Scientist: The target is an ABM domain-containing protein from Apatococcus: MGDSRTSYTQLATAAVGGGLLVAGGFWLTSRKRKAAALKPYKGAWLLIVNLRFPNLKERGKFIELFAELAKSVAAKERGVLGYELSVADNDPLKVVIFERYIDKHPFYDPVHRSSEAFKAFQAQCLDQVEVEKEGQSYFEQDLGFM

The starting minibinder is: LRLRRLISRAEFESYVRRARNGDPDALDELVDKIFDNGDEQIDEVNNSDLSREERERYYMRYWRGYQRLERRIRRILARAARR

Computed backbone of the complex, before any changes:
């Protein structure tokens, strides 16, 4: 039975218990992500993170943790336009993460960086994964398309 | 380009009254409406002739507005949970 004739009290309790009220994160937890816009966003902010792993075991750990973070971003963060991990086609130990935001502030900082999913990911990576990383951010110049 | 409210007081209170009267969808619809209005305004700012710095200031104002509305909704949910 999927019928939820939830009273106001039961709904309020479920919403509170579901993490709706996390710091800086309420509006990140929208039930529906905004549909993809039909027009390109102007002046987006990009973050490119290059990663190198010592072996495939460490890469595997990282990818599992990233997948959980990416699910949360896709479901909850309305200001994120792209969020993807790719493996180099000529080196299985090299990986790139592509992150695209409407703008750096507030959508990356403080919104993304303060999310529970991001903080958990960061802590788990520091504890469990050996990786070298280098990041660079960019402002799109609107000369092409995304 | 002018900052607009994410939701009017009258509209907000209408959703709250529906929830108090037992409508199980009212609070979810309230949240959806706030986000729909916010998305529309962010799109308008993004498509404007404003500089990146000016656009960022508008985005930050919308973020603070979301935080204020979150606190109001949290208080409503907390009162309902105590009953």
């Amino acid at each position: 039975m999927g019928d939820s004739r939830t009273s106001y009290t039961q709904l309020a309790t479920a919403a509170v218990g579901g993490g709706l009220l996390v710091a800086g994160g309420f509006w990140l937890t929208s039930r529906k992500r905004k549909a993809a816009a039909l027009k390109p966003y102007k002046g987006a902010w990009l973050l490119i993170v290059n990663l190198r792993f010592p072996n495939l075991k460490e890469r595997g750990k990282f990818i599992e943790l990233f997948a959980e973070l990416a699910k949360s971003v896709a479901a909850k963060e309305r200001g994120v336009l792209g969020y993807e991990l790719s493996v180099a086609d000529n080196d299985p130990l090299k990986v790139v993460i592509f992150e695209r935001y409407i703008d750096k502030h507030p959508f990356y900082d403080p919104v993304h960086r303060s999310s529970e999913a991001f903080k958990a990911f960061q802590a788990q990576c520091l504890d469990q994964v050996e990786v070298e990383k280098e990041g660079q951010s960019y402002f799109e110049q609107d000369l092409g398309f995304m | 380009l002018r900052l607009r409210r994410l939701i009017s007081r009258a509209e907000f209170e209408s959703y709250v009254r529906r929830a108090r009267n037992g409508d199980p969808d009212a609070l979810d619809e309230l949240v959806d409406k706030i986000f729909d209005n916010g998305d529309e305004q962010i799109d308008e700012v993004n498509n404007s002739d404003l500089s990146r710095e000016e656009r960022e200031r508008y985005y930050m104002r919308y973020w603070r507005g979301y935080q204020r509305l979150e606190r109001r909704i949290r208080r409503i949910l907390a009162r309902a949970a105590r009953r």

Colleague: All structures and binding outcomes here are computed predictions, not measurements.

Scientist: Binder Leu27 rests against target Leu11, and binder Asp43 hydrogen-bonds to target Tyr41. Does L27D+D43I leave affinity intact?

Colleague: No, predicted affinity drops, so the start remains the incumbent. In a different pose, Asp27 has no stable partner and Ile43 touches target Ala36 and Tyr41. Losing either a hydrophobic contact or a hydrogen bond could be responsible.

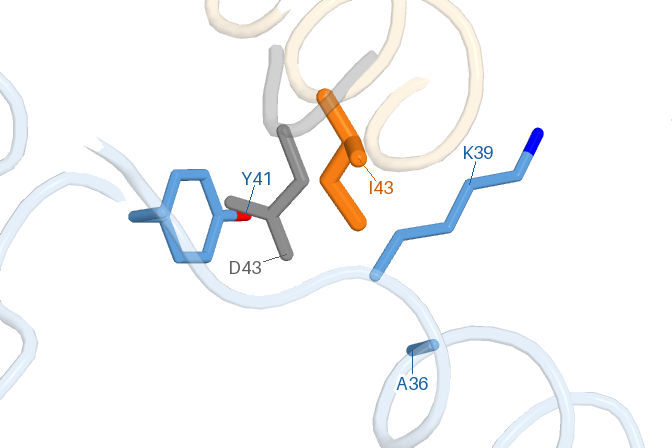
D43I near target Ala36 and Tyr41, with the old binder overlaid on the new pose (old side chain gray, new orange, target blue). Dashes in these pictures mark polar contacts in a single prediction; some don't hold up in repeat predictions, and the text doesn't count them.

Scientist: Binder Phe35 touches target Trp27, Ser30 and Arg78. Would you expect F35N+D43Q, which also replaces the aspartate bonded to target Tyr41, to loosen the hold?

Colleague: No, the modelled hold tightens, and this becomes the incumbent. The binder shifts: its Asn35 hydrogen-bonds to the target's Leu28 backbone and touches Arg78, while its Gln43 meets target Ala37 and Tyr41. Neutral amides may suit this partly polar surface, though neither earns the credit alone.

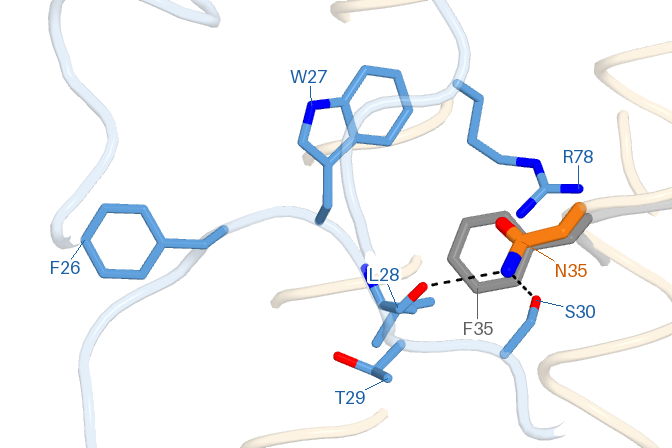
F35N beside target Trp27, Leu28 and Arg78.

Scientist: Binder Arg52 leans on target Phe139, while binder Ala78 has no regular contact. Is R52K+A78G favourable or unfavourable for binding?

Colleague: Unfavourable, by prediction. Lys52 trades that packing for a salt bridge with target Asp103, and binder Asp36 loses its bridge to target Lys32 as the pose shifts. Glycine may also destabilize the binder's third helix.

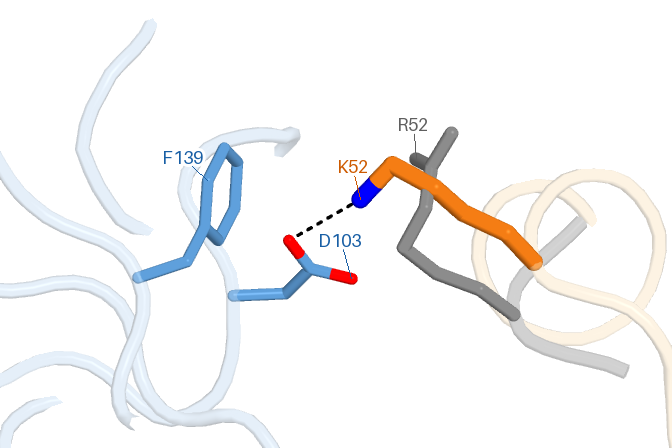
R52K with target Asp103 and Phe139.

Scientist: In helix 2, binder Leu27 now lacks a partner, while Asn46 touches the target's Tyr41 and hydrogen-bonds to its Lys42 backbone. Is L27T+N46Q a stronger binder than the incumbent?

Colleague: No, it is predicted to be far weaker. No reliable pose emerges, so its contacts are unknown. Glutamine's extra methylene might misplace the amide that makes the backbone bond.

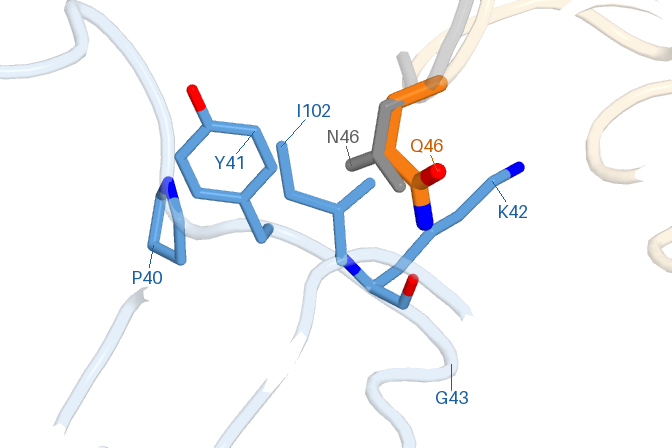
N46Q overlaid on the earlier pose, near target Tyr41 and Lys42.

Scientist: Binder Ile42 sits against target Ile102 and Phe107. Does I42F+R74K preserve affinity, given that binder Arg74 only grazes target Gly24 through Trp27?

Colleague: No, computed affinity falls. Phe42 keeps both partners and adds target Tyr41 and Arg78, while Lys74 skims target Leu20. The ring may be too bulky, but the contacts offer no clear explanation.

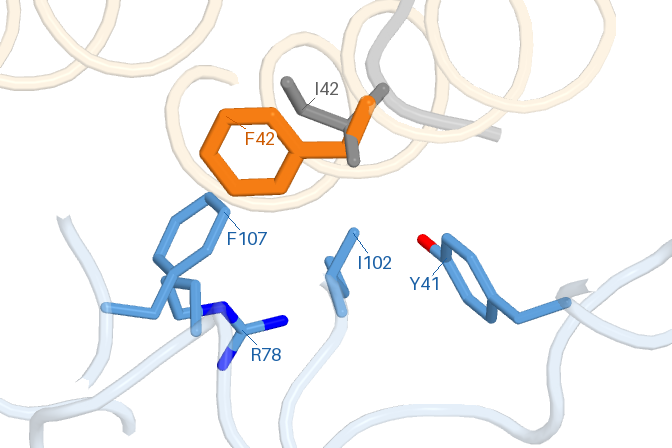
I42F among target Tyr41, Arg78, Ile102 and Phe107.

Scientist: The binder's loop residue Pro24 brushes target Ser7, and its Glu70 touches target Gly25 and Leu28. Would P24L+E70Y loosen the hold?

Colleague: No, the predicted hold is about the same, and the incumbent stays. Leu24 brushes target Tyr8, and Tyr70 lies against target Phe26, Trp27 and Leu28. That hydrophobic packing brings no evident gain.

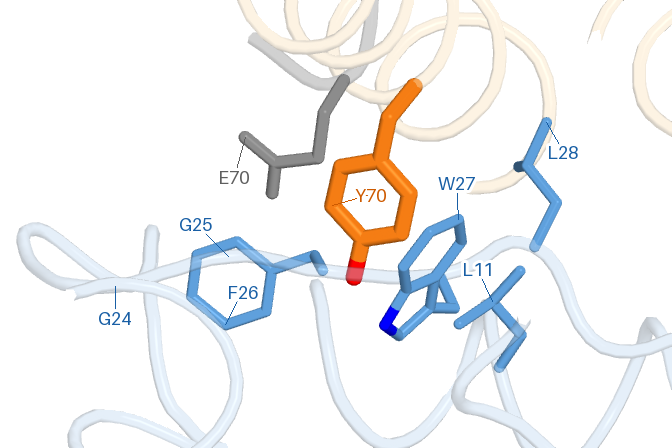
E70Y beside target Phe26, Trp27 and Leu28.

Scientist: N46D+R82F replaces the asparagine bonded to target Lys42 and an arginine without stable contacts. Is that favourable or unfavourable?

Colleague: Strongly unfavourable in the prediction. Yet Asp46 keeps the same contacts, and Phe82 stays unengaged. Nearby binder contacts with target Lys32, Lys34 and Ala37 disappear. Partly burying a charge might be costly, but the substituted residues' contacts don't explain the drop.

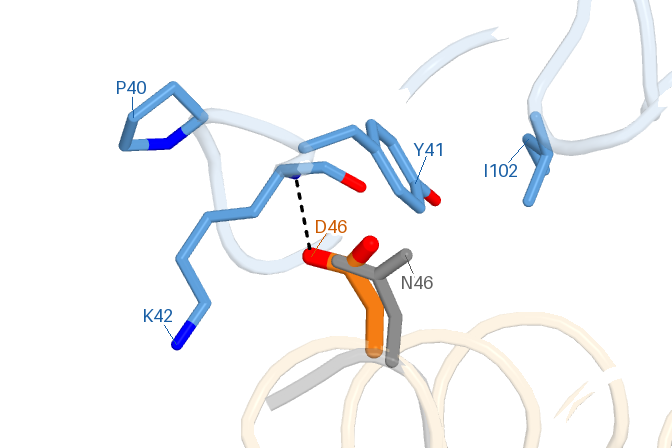
N46D with target Tyr41 and Lys42.

Scientist: In helix 3, binder Glu56 touches target His105, and binder Trp63 touches target Trp27, Pro106 and Val111. Does E56R+W63Y bind more strongly than the incumbent?

Colleague: No, it is modelled as equivalent and isn't kept. Arg56 forms a salt bridge with target Asp103, while Tyr63 meets target Phe26, Pro106, Pro110 and Val111. Either aromatic seems to suit this nonpolar patch, though gains and losses could cancel.

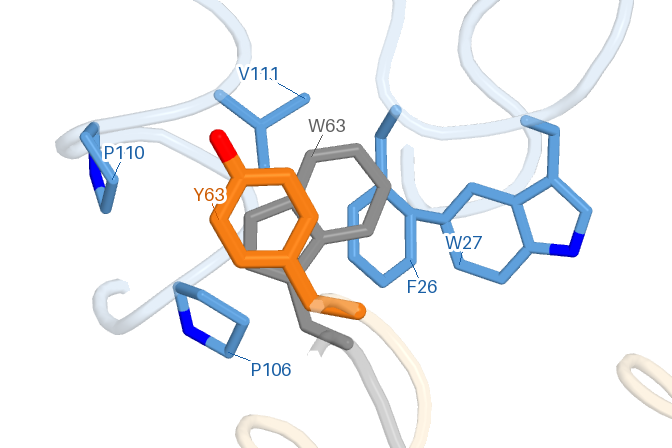
W63Y near target Pro106, Pro110 and Val111.

Scientist: Binder Asp25 pairs with target Arg31, and binder Arg52 touches target Phe139. Does affinity survive D25W+R52L intact?

Colleague: No, it is predicted to drop. Trp25 finds no lasting partner, and Leu52 only skims target Lys42, Gly43 and Asp103. The lost salt bridge and packing may both matter, as may hydrogen bonds to the target's Leu28 backbone that vanish as the binder shifts.

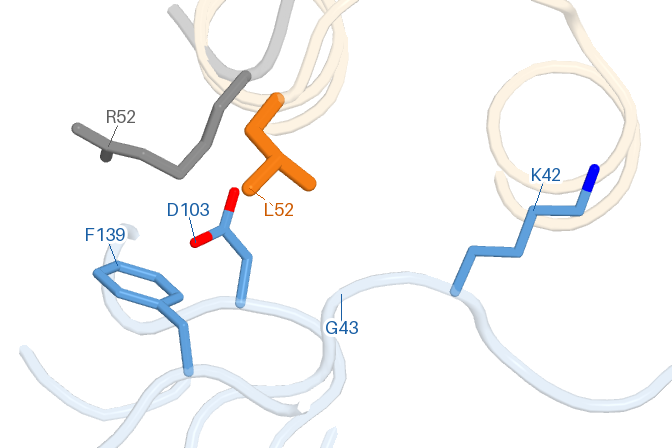
R52L with target Lys42, Asp103 and Phe139.

Scientist: Binder Asp28 contacts target Arg31, and binder Ala81 grazes target Ala12 and Val16. Would you expect D28W+A81L to loosen the hold?

Colleague: No, the computed hold is essentially unchanged, so the incumbent stands. Trp28 spreads over target Gly18, Gly19, Leu20, Ser30 and Arg31, and Leu81 settles on target Ala12. Extra packing here apparently adds little.

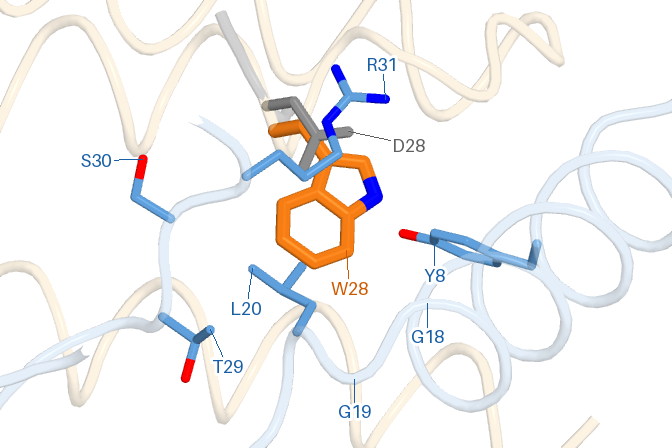
D28W beside target Leu20, Ser30 and Arg31.

Scientist: Binder Val31 touches target Leu28, while binder Tyr59 nestles among target Ile102, Asp103, Pro106 and Phe107. Is V31F+Y59A favourable or unfavourable?

Colleague: Unfavourable for predicted binding. The pose shifts, Phe31 has no consistent partner, and Ala59 reaches only target Pro106 and Phe107. Removing the tyrosine ring plausibly leaves that patch underfilled, though V31F may contribute.

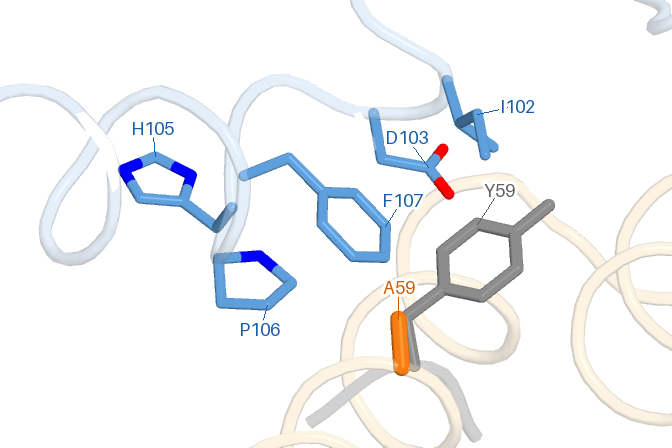
Y59A among target Ile102, Asp103, Pro106 and Phe107.

Scientist: N46Y+I73S replaces the asparagine at target Tyr41 and Lys42, plus an isoleucine touching target Leu28. Is this design stronger than the incumbent?

Colleague: No, predicted binding is much weaker. The binder sits differently, with Tyr46 on target Ile102 and Phe107, and Ser73 disengaged. Tyrosine probably cannot reproduce asparagine's short reach to the backbone, and serine gives up hydrophobic packing.

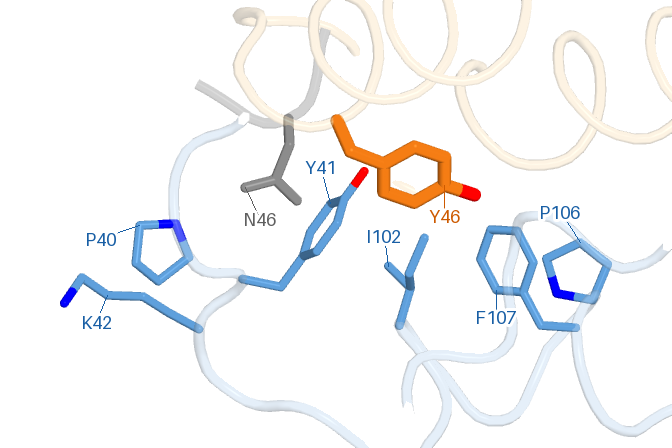
N46Y with target Tyr41, Lys42, Ile102 and Phe107.

Scientist: D28N+N46R changes that same asparagine and the aspartate touching target Arg31. Does it leave affinity intact?

Colleague: No, modelled affinity falls sharply. Asn28 loses steady contact, and Arg46 touches target Tyr41 and Ile102 without the backbone bond. Every Asn46 replacement so far fares much worse, suggesting its small, neutral amide matters, although each comes with another substitution.

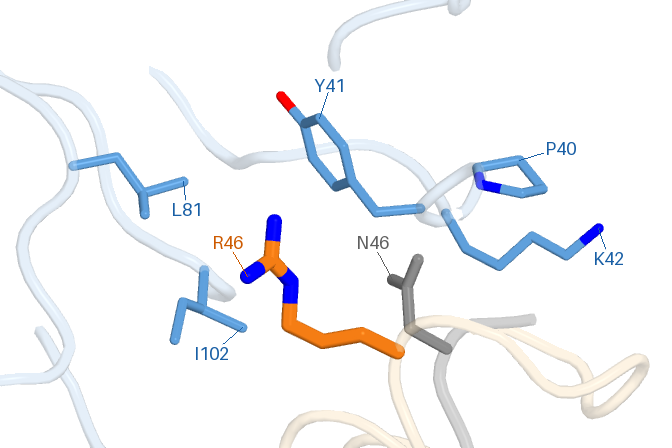
N46R near target Tyr41, Lys42 and Ile102.

Scientist: Binder Ile42 contacts target Ile102 and Phe107, and binder Glu56 contacts target His105. Would I42L+E56Q loosen the hold?

Colleague: No, the predicted hold tightens, making this the incumbent. In a shifted pose, Leu42 keeps both partners and adds target Arg78. Gln56 still touches target His105 and now hydrogen-bonds to target Asp103. Leucine may fit better, and removing a negative charge near that aspartate may ease repulsion, but their contributions can't be separated.

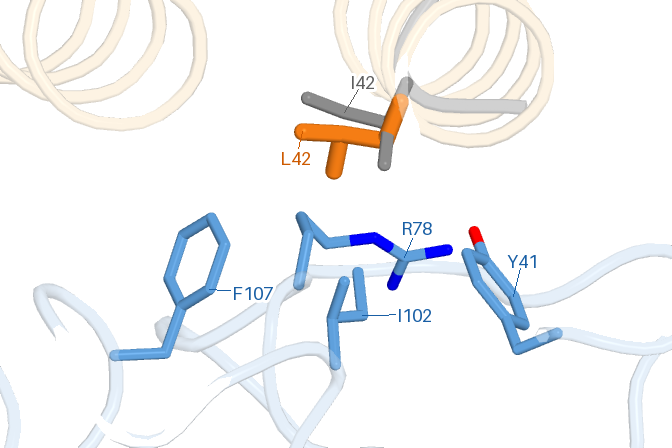
I42L among target Arg78, Ile102 and Phe107.

Scientist: Binder Tyr66 now hydrogen-bonds to the target's Trp27 and touches its Arg78, while binder Leu77 rests on target Tyr8. Is Y66F+L77A favourable or unfavourable?

Colleague: Neither; it looks neutral in the prediction and isn't kept. After a shift, Phe66 only brushes target Lys76, and Ala77 hardly reaches target Tyr8. The original contacts appear dispensable.

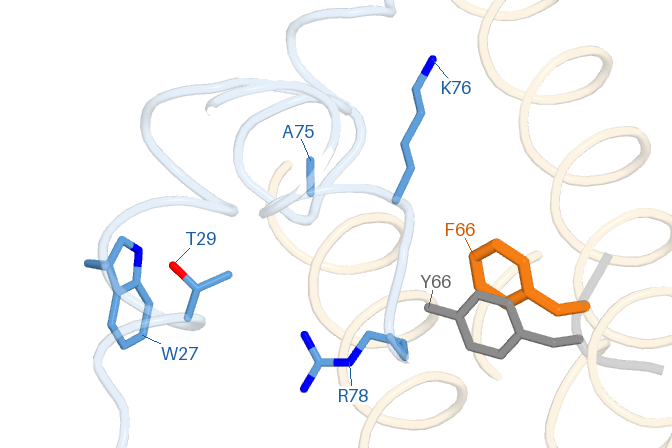
Y66F with target Trp27, Lys76 and Arg78.

Scientist: Binder Asn35 touches target Arg78, and binder Gln56 engages target Asp103 and His105. Is N35W+Q56Y stronger than the incumbent?

Colleague: No, it is expected to bind far more weakly. Trp35 meets target Arg5, Ala75 and Arg78, while Tyr56 lies on target His105 and Pro106, losing the hydrogen bond. The large rings may push the binder out of position, since its Tyr59 and Met60 also lose contacts.

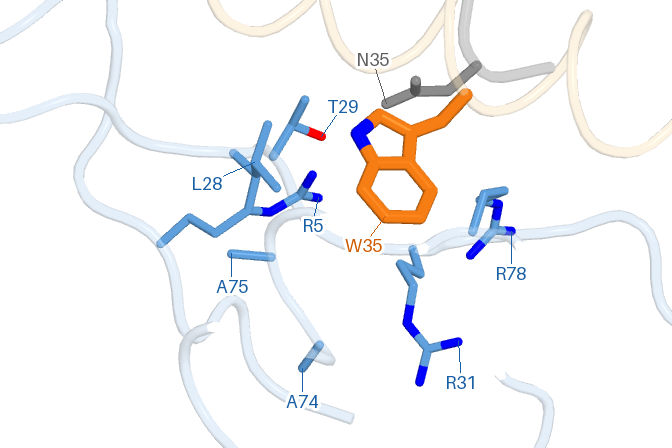
N35W beside target Arg5, Ala75 and Arg78.

Scientist: Binder Asn47 skims target Lys39, Pro40 and Lys42, and binder Tyr66 engages target Trp27 and Arg78. Does N47D+Y66F leave affinity intact?

Colleague: Yes, predicted affinity holds, and the incumbent stays. Asp47 just reaches target Lys39, and Phe66 grazes target Lys76. The tyrosine hydroxyl again seems optional, though a new bond from binder Arg52 to the target's Gly43 backbone may compensate.

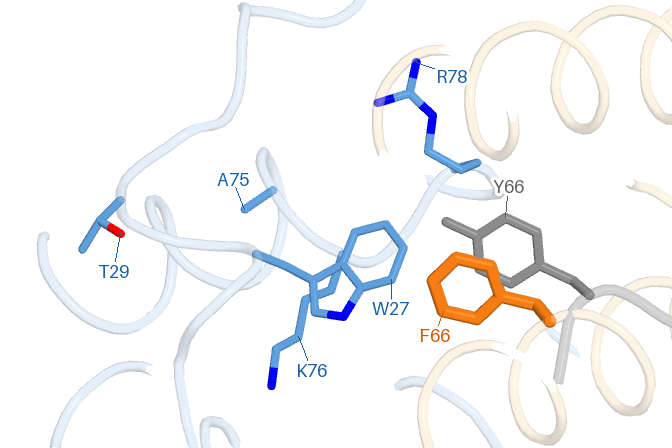
Y66F near target Trp27, Ala75, Lys76 and Arg78.

Scientist: Which design is best overall?

Colleague: The one carrying F35N+I42L+D43Q+E56Q, with a confidently modelled interface and far better predicted binding than the start: LRLRRLISRAEFESYVRRARNGDPDALDELVDKINDNGDEQLQEVNNSDLSREERQRYYMRYWRGYQRLERRIRRILARAARR

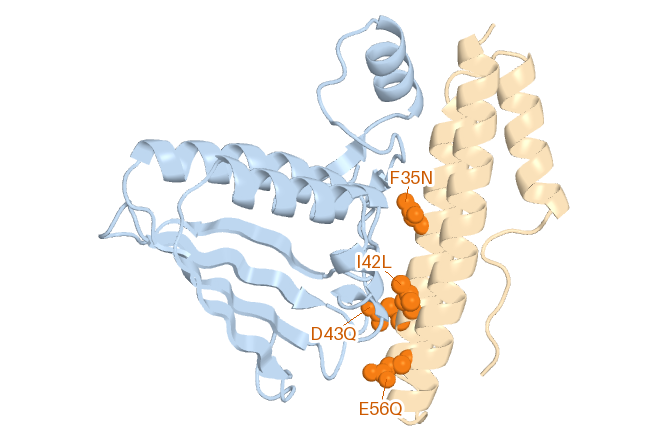
The final complex, with target pale blue, binder pale orange and substituted side chains as orange spheres.

Scientist: What does this target want from a binder?

Colleague: The predictions favor hydrophobic packing from helices 2 and 3, bordered by neutral amides. Binder Leu42, Tyr59, Met60 and an aromatic at 63 cover the target's patch of Ile102, Pro106, Phe107 and Val111. Binder Gln43 and especially Asn46 suit the target backbone at Lys39 and Lys42. Binder Asn35 and Gln56 meet target Arg78 and Asp103, which form salt bridges with binder Asp39 and Arg52, respectively.

Because the substitutions come in pairs, single-position lessons remain inferences. Still, the predictions argue against replacing binder Asn46 or Arg52, trimming Tyr59, or placing aromatic rings at 35, 42 or 56, and they show little reward for extra bulk at 28, 70 or 81.